# A nanobody against a Bacteroidales DUF3791 protein

The target, a DUF3791 domain-containing protein from Bacteroidales: MSVQRKPDMQHLPPDIDRILLGGRIGIIANAIAGKLDIDSVRALELFYESETCKHLHDKTTGLYLFGDLYIAEEFLQELQKRQ

The starting binder, a 117-residue nanobody: QVQLQESGGGLVQAGGSLRLSCKASGIIFSKMEWTWYRQAPGKERELVALILKGNIIFTVDSVKGRFTISRDNVQNTVYLEMNNLKPEDTAVYYCNANRRRRKEDYWGQGTQVTVSS

Co-folded model of the target and the binder:
Amino acid sequence: MSVQRKPDMQHLPPDIDRILLGGRIGIIANAIAGKLDIDSVRALELFYESETCKHLHDKTTGLYLFGDLYIAEEFLQELQKRQ
Amino acid sequence: QVQLQESGGGLVQAGGSLRLSCKASGIIFSKMEWTWYRQAPGKERELVALILKGNIIFTVDSVKGRFTISRDNVQNTVYLEMNNLKPEDTAVYYCNANRRRRKEDYWGQGTQVTVSS
């Protein structure tokens, strides 16, 4: 099965795209929670409100192609800049 | 007994300012994650601003630059300074103190903020 997995992998319905990305966001939030020493649900709430999360969902940014720990670090840099 | 009491809400015209206070008692104030949430009628509660130990602050984009969270460890009070208020800021505002994955999770009763155009 090719990575191009027929047009449908690139053109999945938006609901399925969000579901798949949701699993990654859980991993990202747990990494953030560990770094900040906070509750993972709180980390999830912060991440959902961040520009990093917006960029992750905006495929034109390419951020979704990077690893979950890289994306967690992008959020931590965003948080530092907000201080 | 833990108590969180919000105050400072009210009716204000668009462009106006309010300062909300959340006075805490019965809690180890400096160790808590402090968050302001808001909930408008018919909508889900949403995070507004958070302050962690070490004074790490997060403010959501819709209020960034207009709202400021702060705390006073002597007065055991968390503040939300709200400037340039807009009708979409109308909601009940709640303060929340949380630690250890909600093993210590406390909520105030809320204070109404109403912004008229």

The site combines helices and loops. At one end, a target loop carrying D37, I38 and D39 faces the binder's E33, L52 and K53. In the middle, target R42 and E45 hydrogen-bond to the binder's framework residue Y37. At the other end, target L46, E49, F75, L79 and R82 surround binder F58, and the target's last two residues, R82 and Q83, hydrogen-bond to the CDR2 backbone.

All structures and outcomes here are computed, and none is measured. Numbering runs sequentially along each chain, without an antibody scheme. Mutations are always in the binder, and each design is made from and compared with the parent, the best design so far.

## Design 1: I56T+N96T

The binder bearing I56T+N96T is predicted to hold the target far less well than the parent. Binder I56 rests against target L79, and binder N96 hydrogen-bonds to target R42. Threonine offers less nonpolar surface than the first and less reach than the second. The variant cannot be placed reliably, and either change could be responsible.

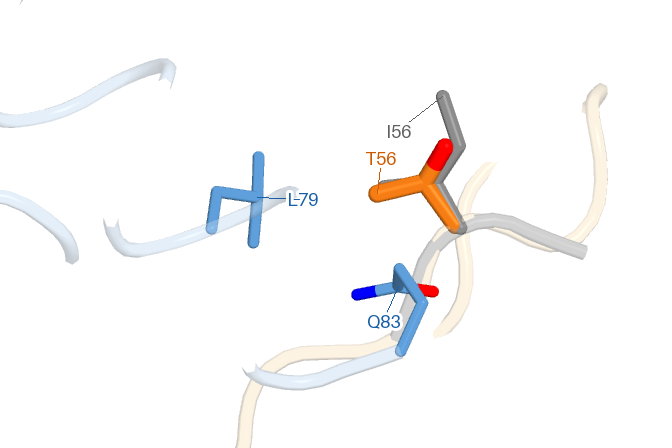
I56T, overlaid on the parent's pose near target L79 and Q83, with the old side chain gray, the new one orange and target residues blue. Here and below, any dashes link polar atoms that lie close in one sampled model; the text goes by what most predictions agree on, which may be fewer bonds.

## Design 2: L52F+R101K

Per the model, L52F+R101K probably boosts affinity. In CDR2, L52 touches target I38, while the larger F52 also reaches target L36, plausibly burying more nonpolar surface. Neither residue at 101 makes a lasting contact. Binder N98 gains contact with target D39, and N96 loses its bond to target R42. This design becomes the parent.

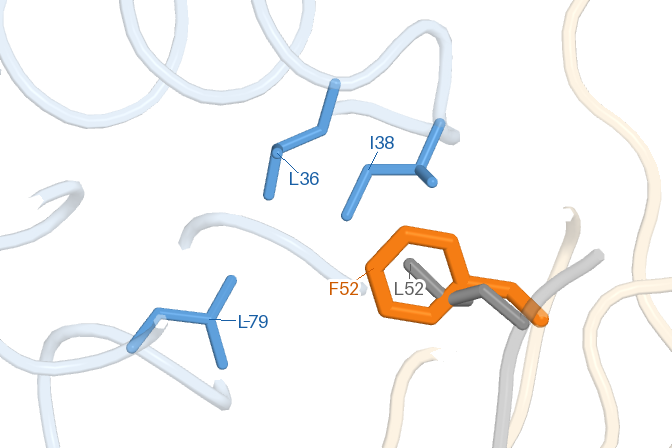
L52F beside target L36, I38 and L79.

## Design 3: N55Q+F58E

N55Q+F58E makes predicted binding much weaker, with no dependable pose. Binder N55 only grazes target Q83, but F58 lies among target L46, E49, F75, L79 and R82. Glutamate would put a charge into largely nonpolar surroundings and beside another acid, making F58E the likelier cause.

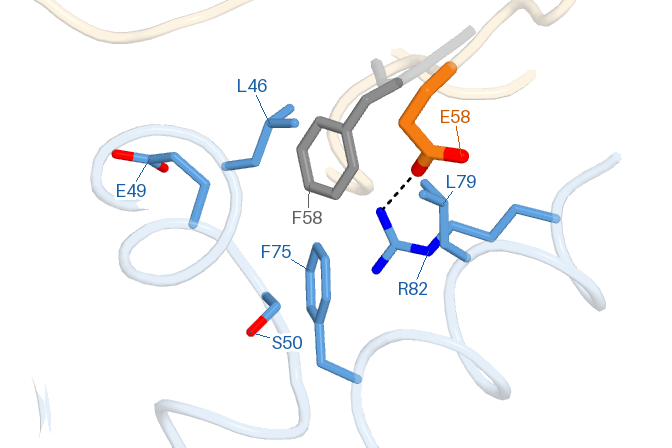
F58E among target L46, E49, F75, L79 and R82.

## Design 4: T59G+N96D

In the modelled complex, T59G+N96D is a strongly affinity-reducing change, and the binder's position becomes uncertain. T59 bonds to target R82 through its backbone, which glycine retains but may loosen. N96 lightly touches target R42, where aspartate might seem a good match, but the pair shows no such benefit.

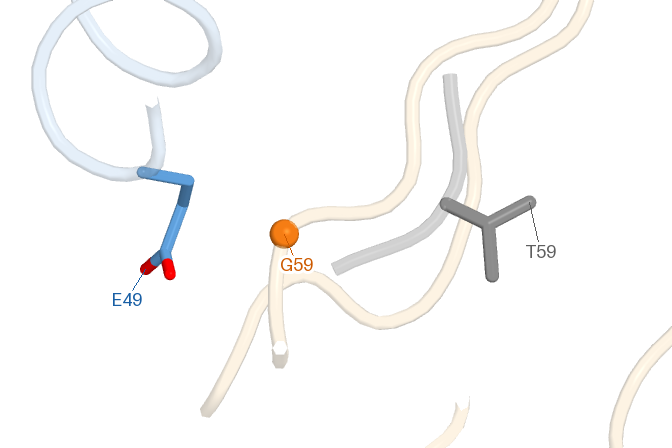
T59G near target E49, superimposed on the parent's pose.

## Design 5: E33D+R100H

With E33D+R100H, predicted affinity improves over the parent. The shorter D33 gives up a hydrogen bond to the backbone of target D39 and only skims target D37 and I38. H100 stays against target I38 and D39 but loses arginine's salt bridge to D37 and its bond to the I38 backbone.

The gain may lie at target R42, which now has a hydrogen bond with binder N96 and a salt bridge with binder D105. Both mutations are carried forward.

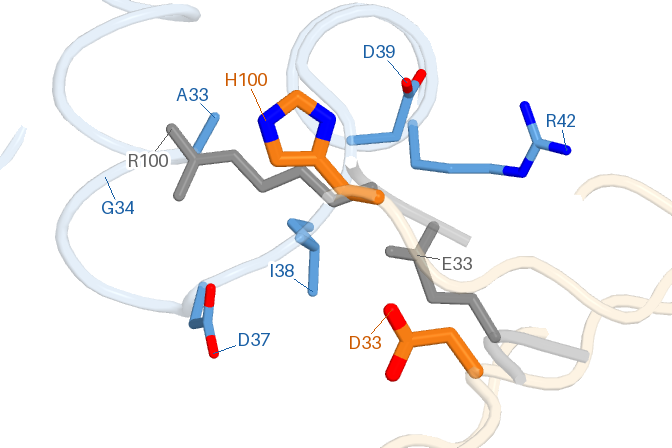
E33D and R100H near target D37, I38, D39 and R42.

## Design 6: N98E+H100T

For N98E+H100T, we'd expect binding far weaker than the parent's. Binder N98 sits lightly between target D39 and R42, so glutamate would meet repulsion as well as attraction. Threonine may also cover target I38 and D39 less well than H100. No trustworthy pose emerges to test either idea.

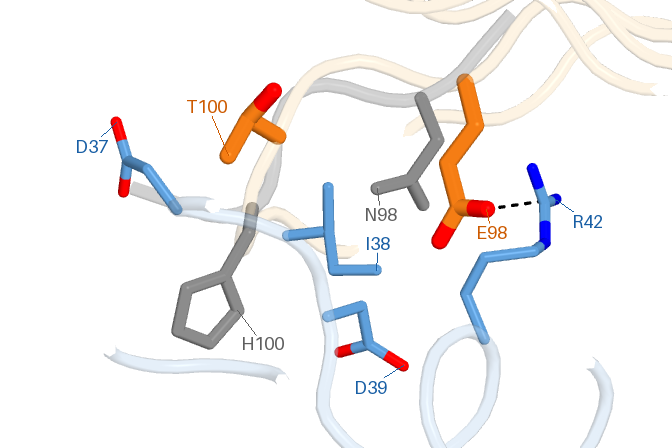
N98E and H100T beside target D37, I38, D39 and R42.

## Design 7: F52L+K101S

The F52L+K101S binder is predicted to hold about as well as the parent, which stays. L52 keeps target L36 but lets go of I38, and serine drops the salt bridge that K101 now makes with target D37. Binder K53 gains a bond to the D37 backbone, perhaps compensating. Neither the ring nor the bridge appears essential.

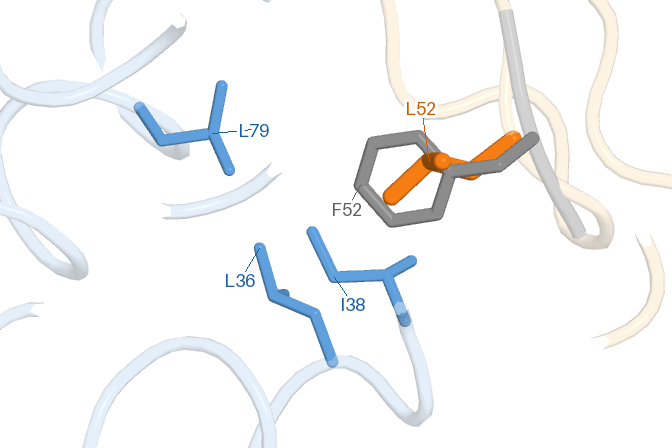
F52L beside target L36, I38 and L79.

## Design 8: D33A+K103G

According to the model, D33A+K103G probably lowers affinity sharply. The contacts do not explain this: both residues at 33 merely brush the target loop, position 103 has no stable contact, and binder F52 and N98 even gain interactions. Glycine may make CDR3 more flexible, but that is conjecture.

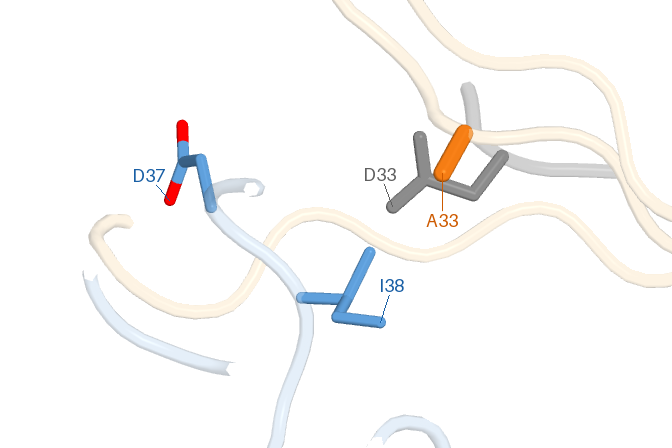
D33A near target D37 and I38.

## Design 9: F58Y+T59I+K101R

F58Y+T59I+K101R leaves the binder a much poorer predicted partner. Y58 keeps phenylalanine's neighbors and adds a hydrogen bond to the backbone of target L46. I59 keeps the backbone bond to target R82, and R101 the salt bridge to target D37. With so much preserved, the cause is unclear, though burying a hydroxyl may cost more than its bond returns.

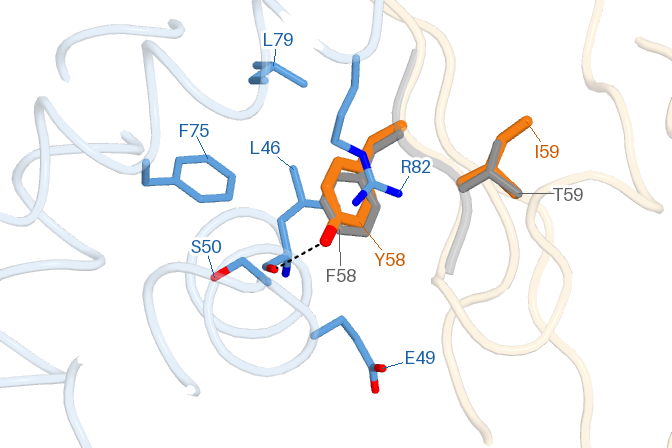
F58Y and T59I with target L46, E49, F75, L79 and R82.

## Design 10: N55E+F58N+H100Y

N55E+F58N+H100Y greatly reduces computed affinity, and no convincing complex forms. Small, polar asparagine is unlikely to replace the F58 ring against target L46, F75 and L79. A new charge near target Q83 and a larger ring at target I38 and D39 could also contribute.

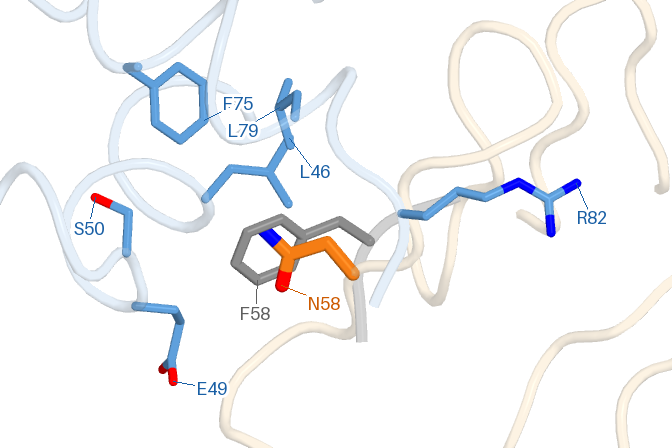
F58N among target L46, E49, F75, L79 and R82.

## Design 11: F58Y+N98R

Predicted affinity for F58Y+N98R falls far below the parent's. Y58 bonds to the backbone of target E49 but loses target F75. R98 forms a salt bridge with target D39 while crowding the like charge of target R42, whose bridge to binder D105 disappears. Either the hydroxyl or this repulsion could outweigh the new bonds.

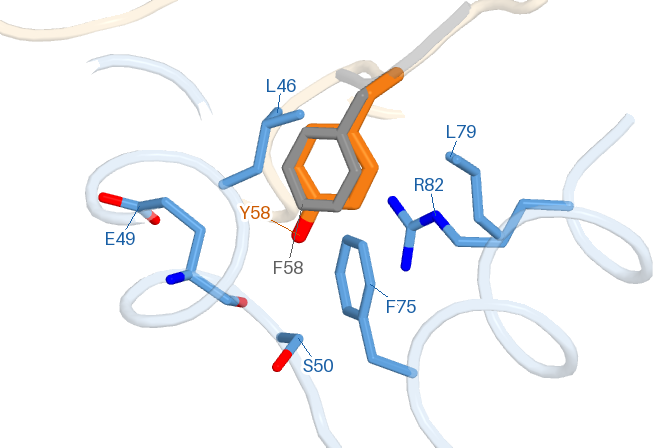
F58Y with target L46, E49, F75, L79 and R82.

## Design 12: D33I+I57H

We'd expect D33I+I57H to bind much more weakly than the parent. I33 sits more firmly against target D37 and I38, and H57 retains the backbone bond to target Q83. However, binder Y37 loses target E45, and T59 loses its bond to target R82. The binder seems to shift, trading established interactions for new ones around target R42.

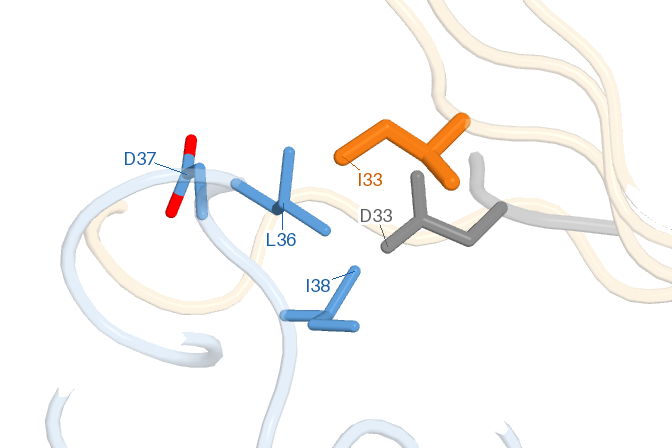
D33I beside target L36, D37 and I38.

## Design 13: I57L+D105S

The binder carrying I57L+D105S is modelled as gripping far less well, without a settled pose. Position 57 meets target Q83 through its backbone, which leucine should still allow. Serine cannot reproduce the salt bridge from D105 to target R42, but the two effects are not separated.

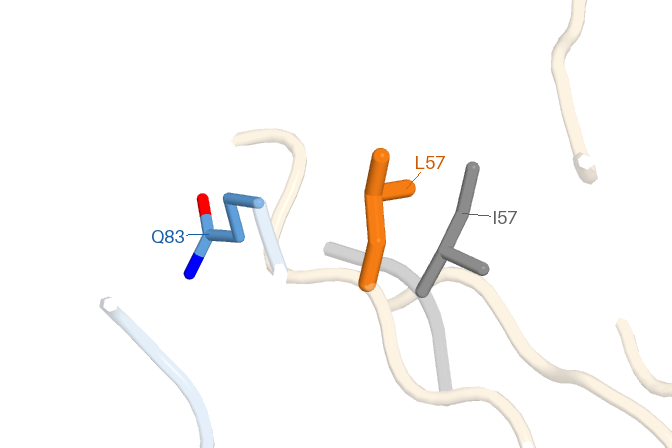
I57L next to target Q83.

## Design 14: D33S+N98G

Per the model, D33S+N98G probably costs a great deal of affinity. S33 touches the target loop as faintly as D33, and G98 exchanges slight contacts with target D39 and R42 for one with D37. Such small differences explain little, although glycine might unsettle CDR3.

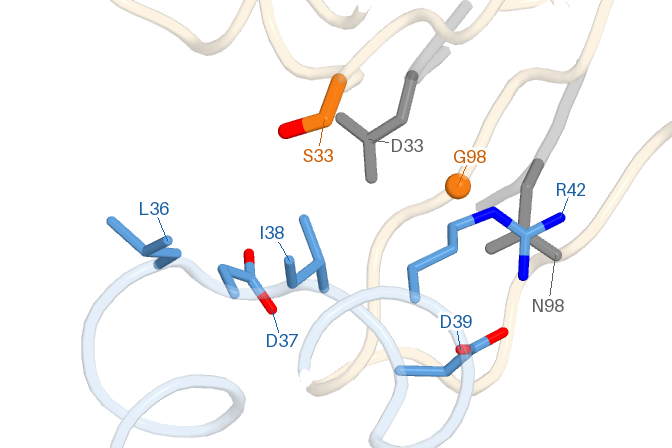
D33S and N98G near target L36, D37, I38, D39 and R42.

## Design 15: D33Y+I56L+D105L

D33Y+I56L+D105L makes little difference to predicted binding, and the parent stays. Y33 lies against target I38 and R42 and hydrogen-bonds to target D39. L56 moves from target L79 to Q83, while binder F52 picks up L79. Target R42 loses its polar interactions with binder positions 96 and 105. Gains and losses appear to cancel, so the D105 salt bridge is dispensable in this setting.

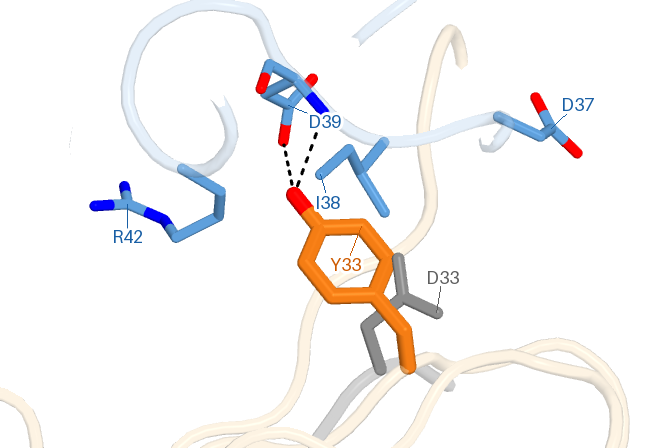
D33Y with target D37, I38, D39 and R42.

## Design 16: F52L+H100R+D105N

In the computed complex, F52L+H100R+D105N is an affinity-enhancing change. L52 keeps both target L36 and I38. R100 still covers target I38 and D39 and reaches the backbone of target A33, while neutral N105 replaces the salt bridge to target R42 with a hydrogen bond. Binder K53 also bonds to the backbone of target D37.

The extra backbone bonds may help, as may removing an acid near an acidic loop, but no mutation is isolated. This becomes the parent, with positions 52 and 100 back at their starting residues.

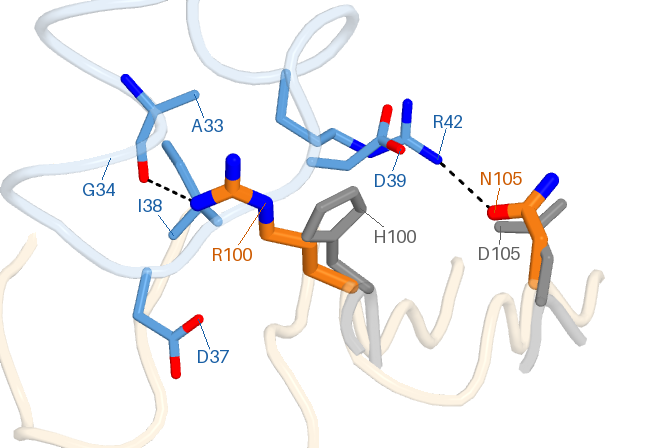
H100R and D105N near target A33, D37, I38, D39 and R42.

## Design 17: T35R+K53T+T59L

With T35R+K53T+T59L, modelled affinity drops steeply and the pose is unresolved. Binder K53 holds target D37 by a salt bridge and a backbone bond, and threonine lacks its charge and length. R35 would bring positive charge close to target R42, while L59 alters the residue whose backbone holds target R82. Any could contribute.

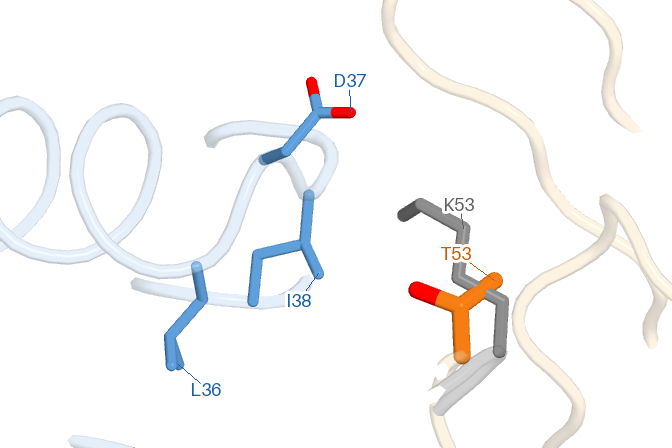
K53T placed on the parent's pose, beside target L36, D37 and I38.

## Design 18: D33A+I57T+K101S

For D33A+I57T+K101S, we'd expect binding on par with the parent's, and the mutations are not retained. A33 in the binder remains marginal, T57 preserves the backbone bond to target Q83, and S101 holds target D37 by hydrogen bonds instead of a salt bridge. Binder K53 and R100 lose their bonds to the target backbone, while L47, I56 and N98 gain contacts. Tolerance of D33A here points toward K103G in design 8, although the backgrounds differ.

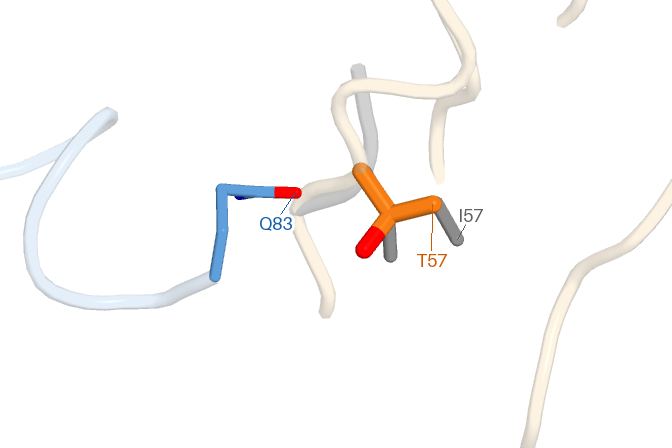
I57T next to target Q83.

## Design 19: I56V+F58G

The I56V+F58G binder is predicted to hold far less well than the parent and finds no reliable position. Valine shortens the side chain touching target L79, and glycine removes the ring between target L46, E49, L79 and R82. The lost nonpolar surface is the likely cause.

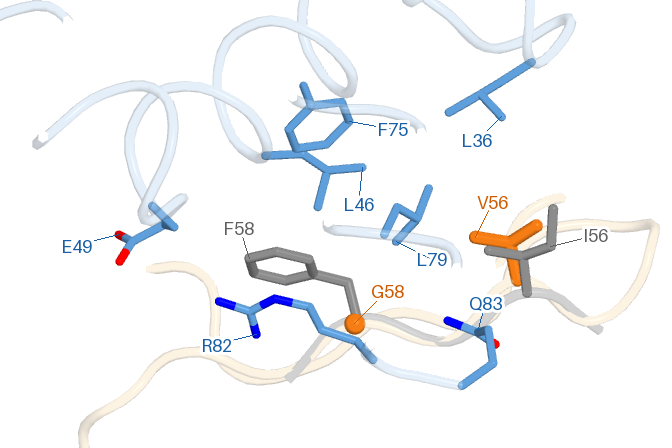
I56V and F58G overlaid on the parent's pose, near target L46, E49, F75, L79 and R82.

## The resulting binder

Design 16 is the best overall: QVQLQESGGGLVQAGGSLRLSCKASGIIFSKMDWTWYRQAPGKERELVALILKGNIIFTVDSVKGRFTISRDNVQNTVYLEMNNLKPEDTAVYYCNANRRKRKENYWGQGTQVTVSS

It differs from the start only by E33D+R101K+D105N, yet is predicted to bind far better, with a confidently modelled interface.

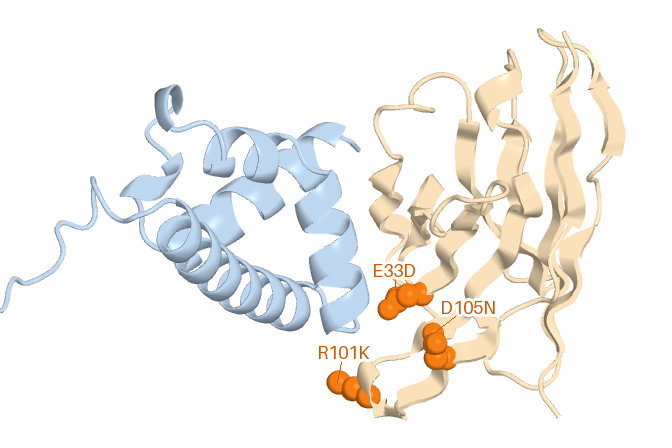
The final complex, with the target pale blue, the binder pale orange and side chains differing from the start as orange spheres.

## What the target wants

The predictions favor phenylalanine at binder position 58, against target L46, E49, L79 and R82. Every design replacing it, even with tyrosine, fares much worse, though always alongside other mutations. Nearby, they favor isoleucine or leucine at 56 and threonine at 59. Position 57 works through its backbone and accepts isoleucine or threonine.

At the target's L36–D39 loop, the favored binder offers leucine or phenylalanine at 52, lysine at 53 for the acidic D37, and arginine or histidine at 100. Lysine at 101 suits D37 too, although serine is tolerated. Position 33 is a short aspartate in the best design, but alanine and tyrosine can be accommodated.

Around target R42, the predictions favor neutral hydrogen-bonding side chains: binder Y37, which also holds target E45, and asparagines at 96, 98 and 105. The never-mutated framework residue D61 adds salt bridges to target K54 and R82.

The changes to avoid, judging from these combined mutations, are small or polar residues at 58, a smaller residue at 56, charges at 96 or 98, added positive charge beside target R42, and new glycines in the binding loops.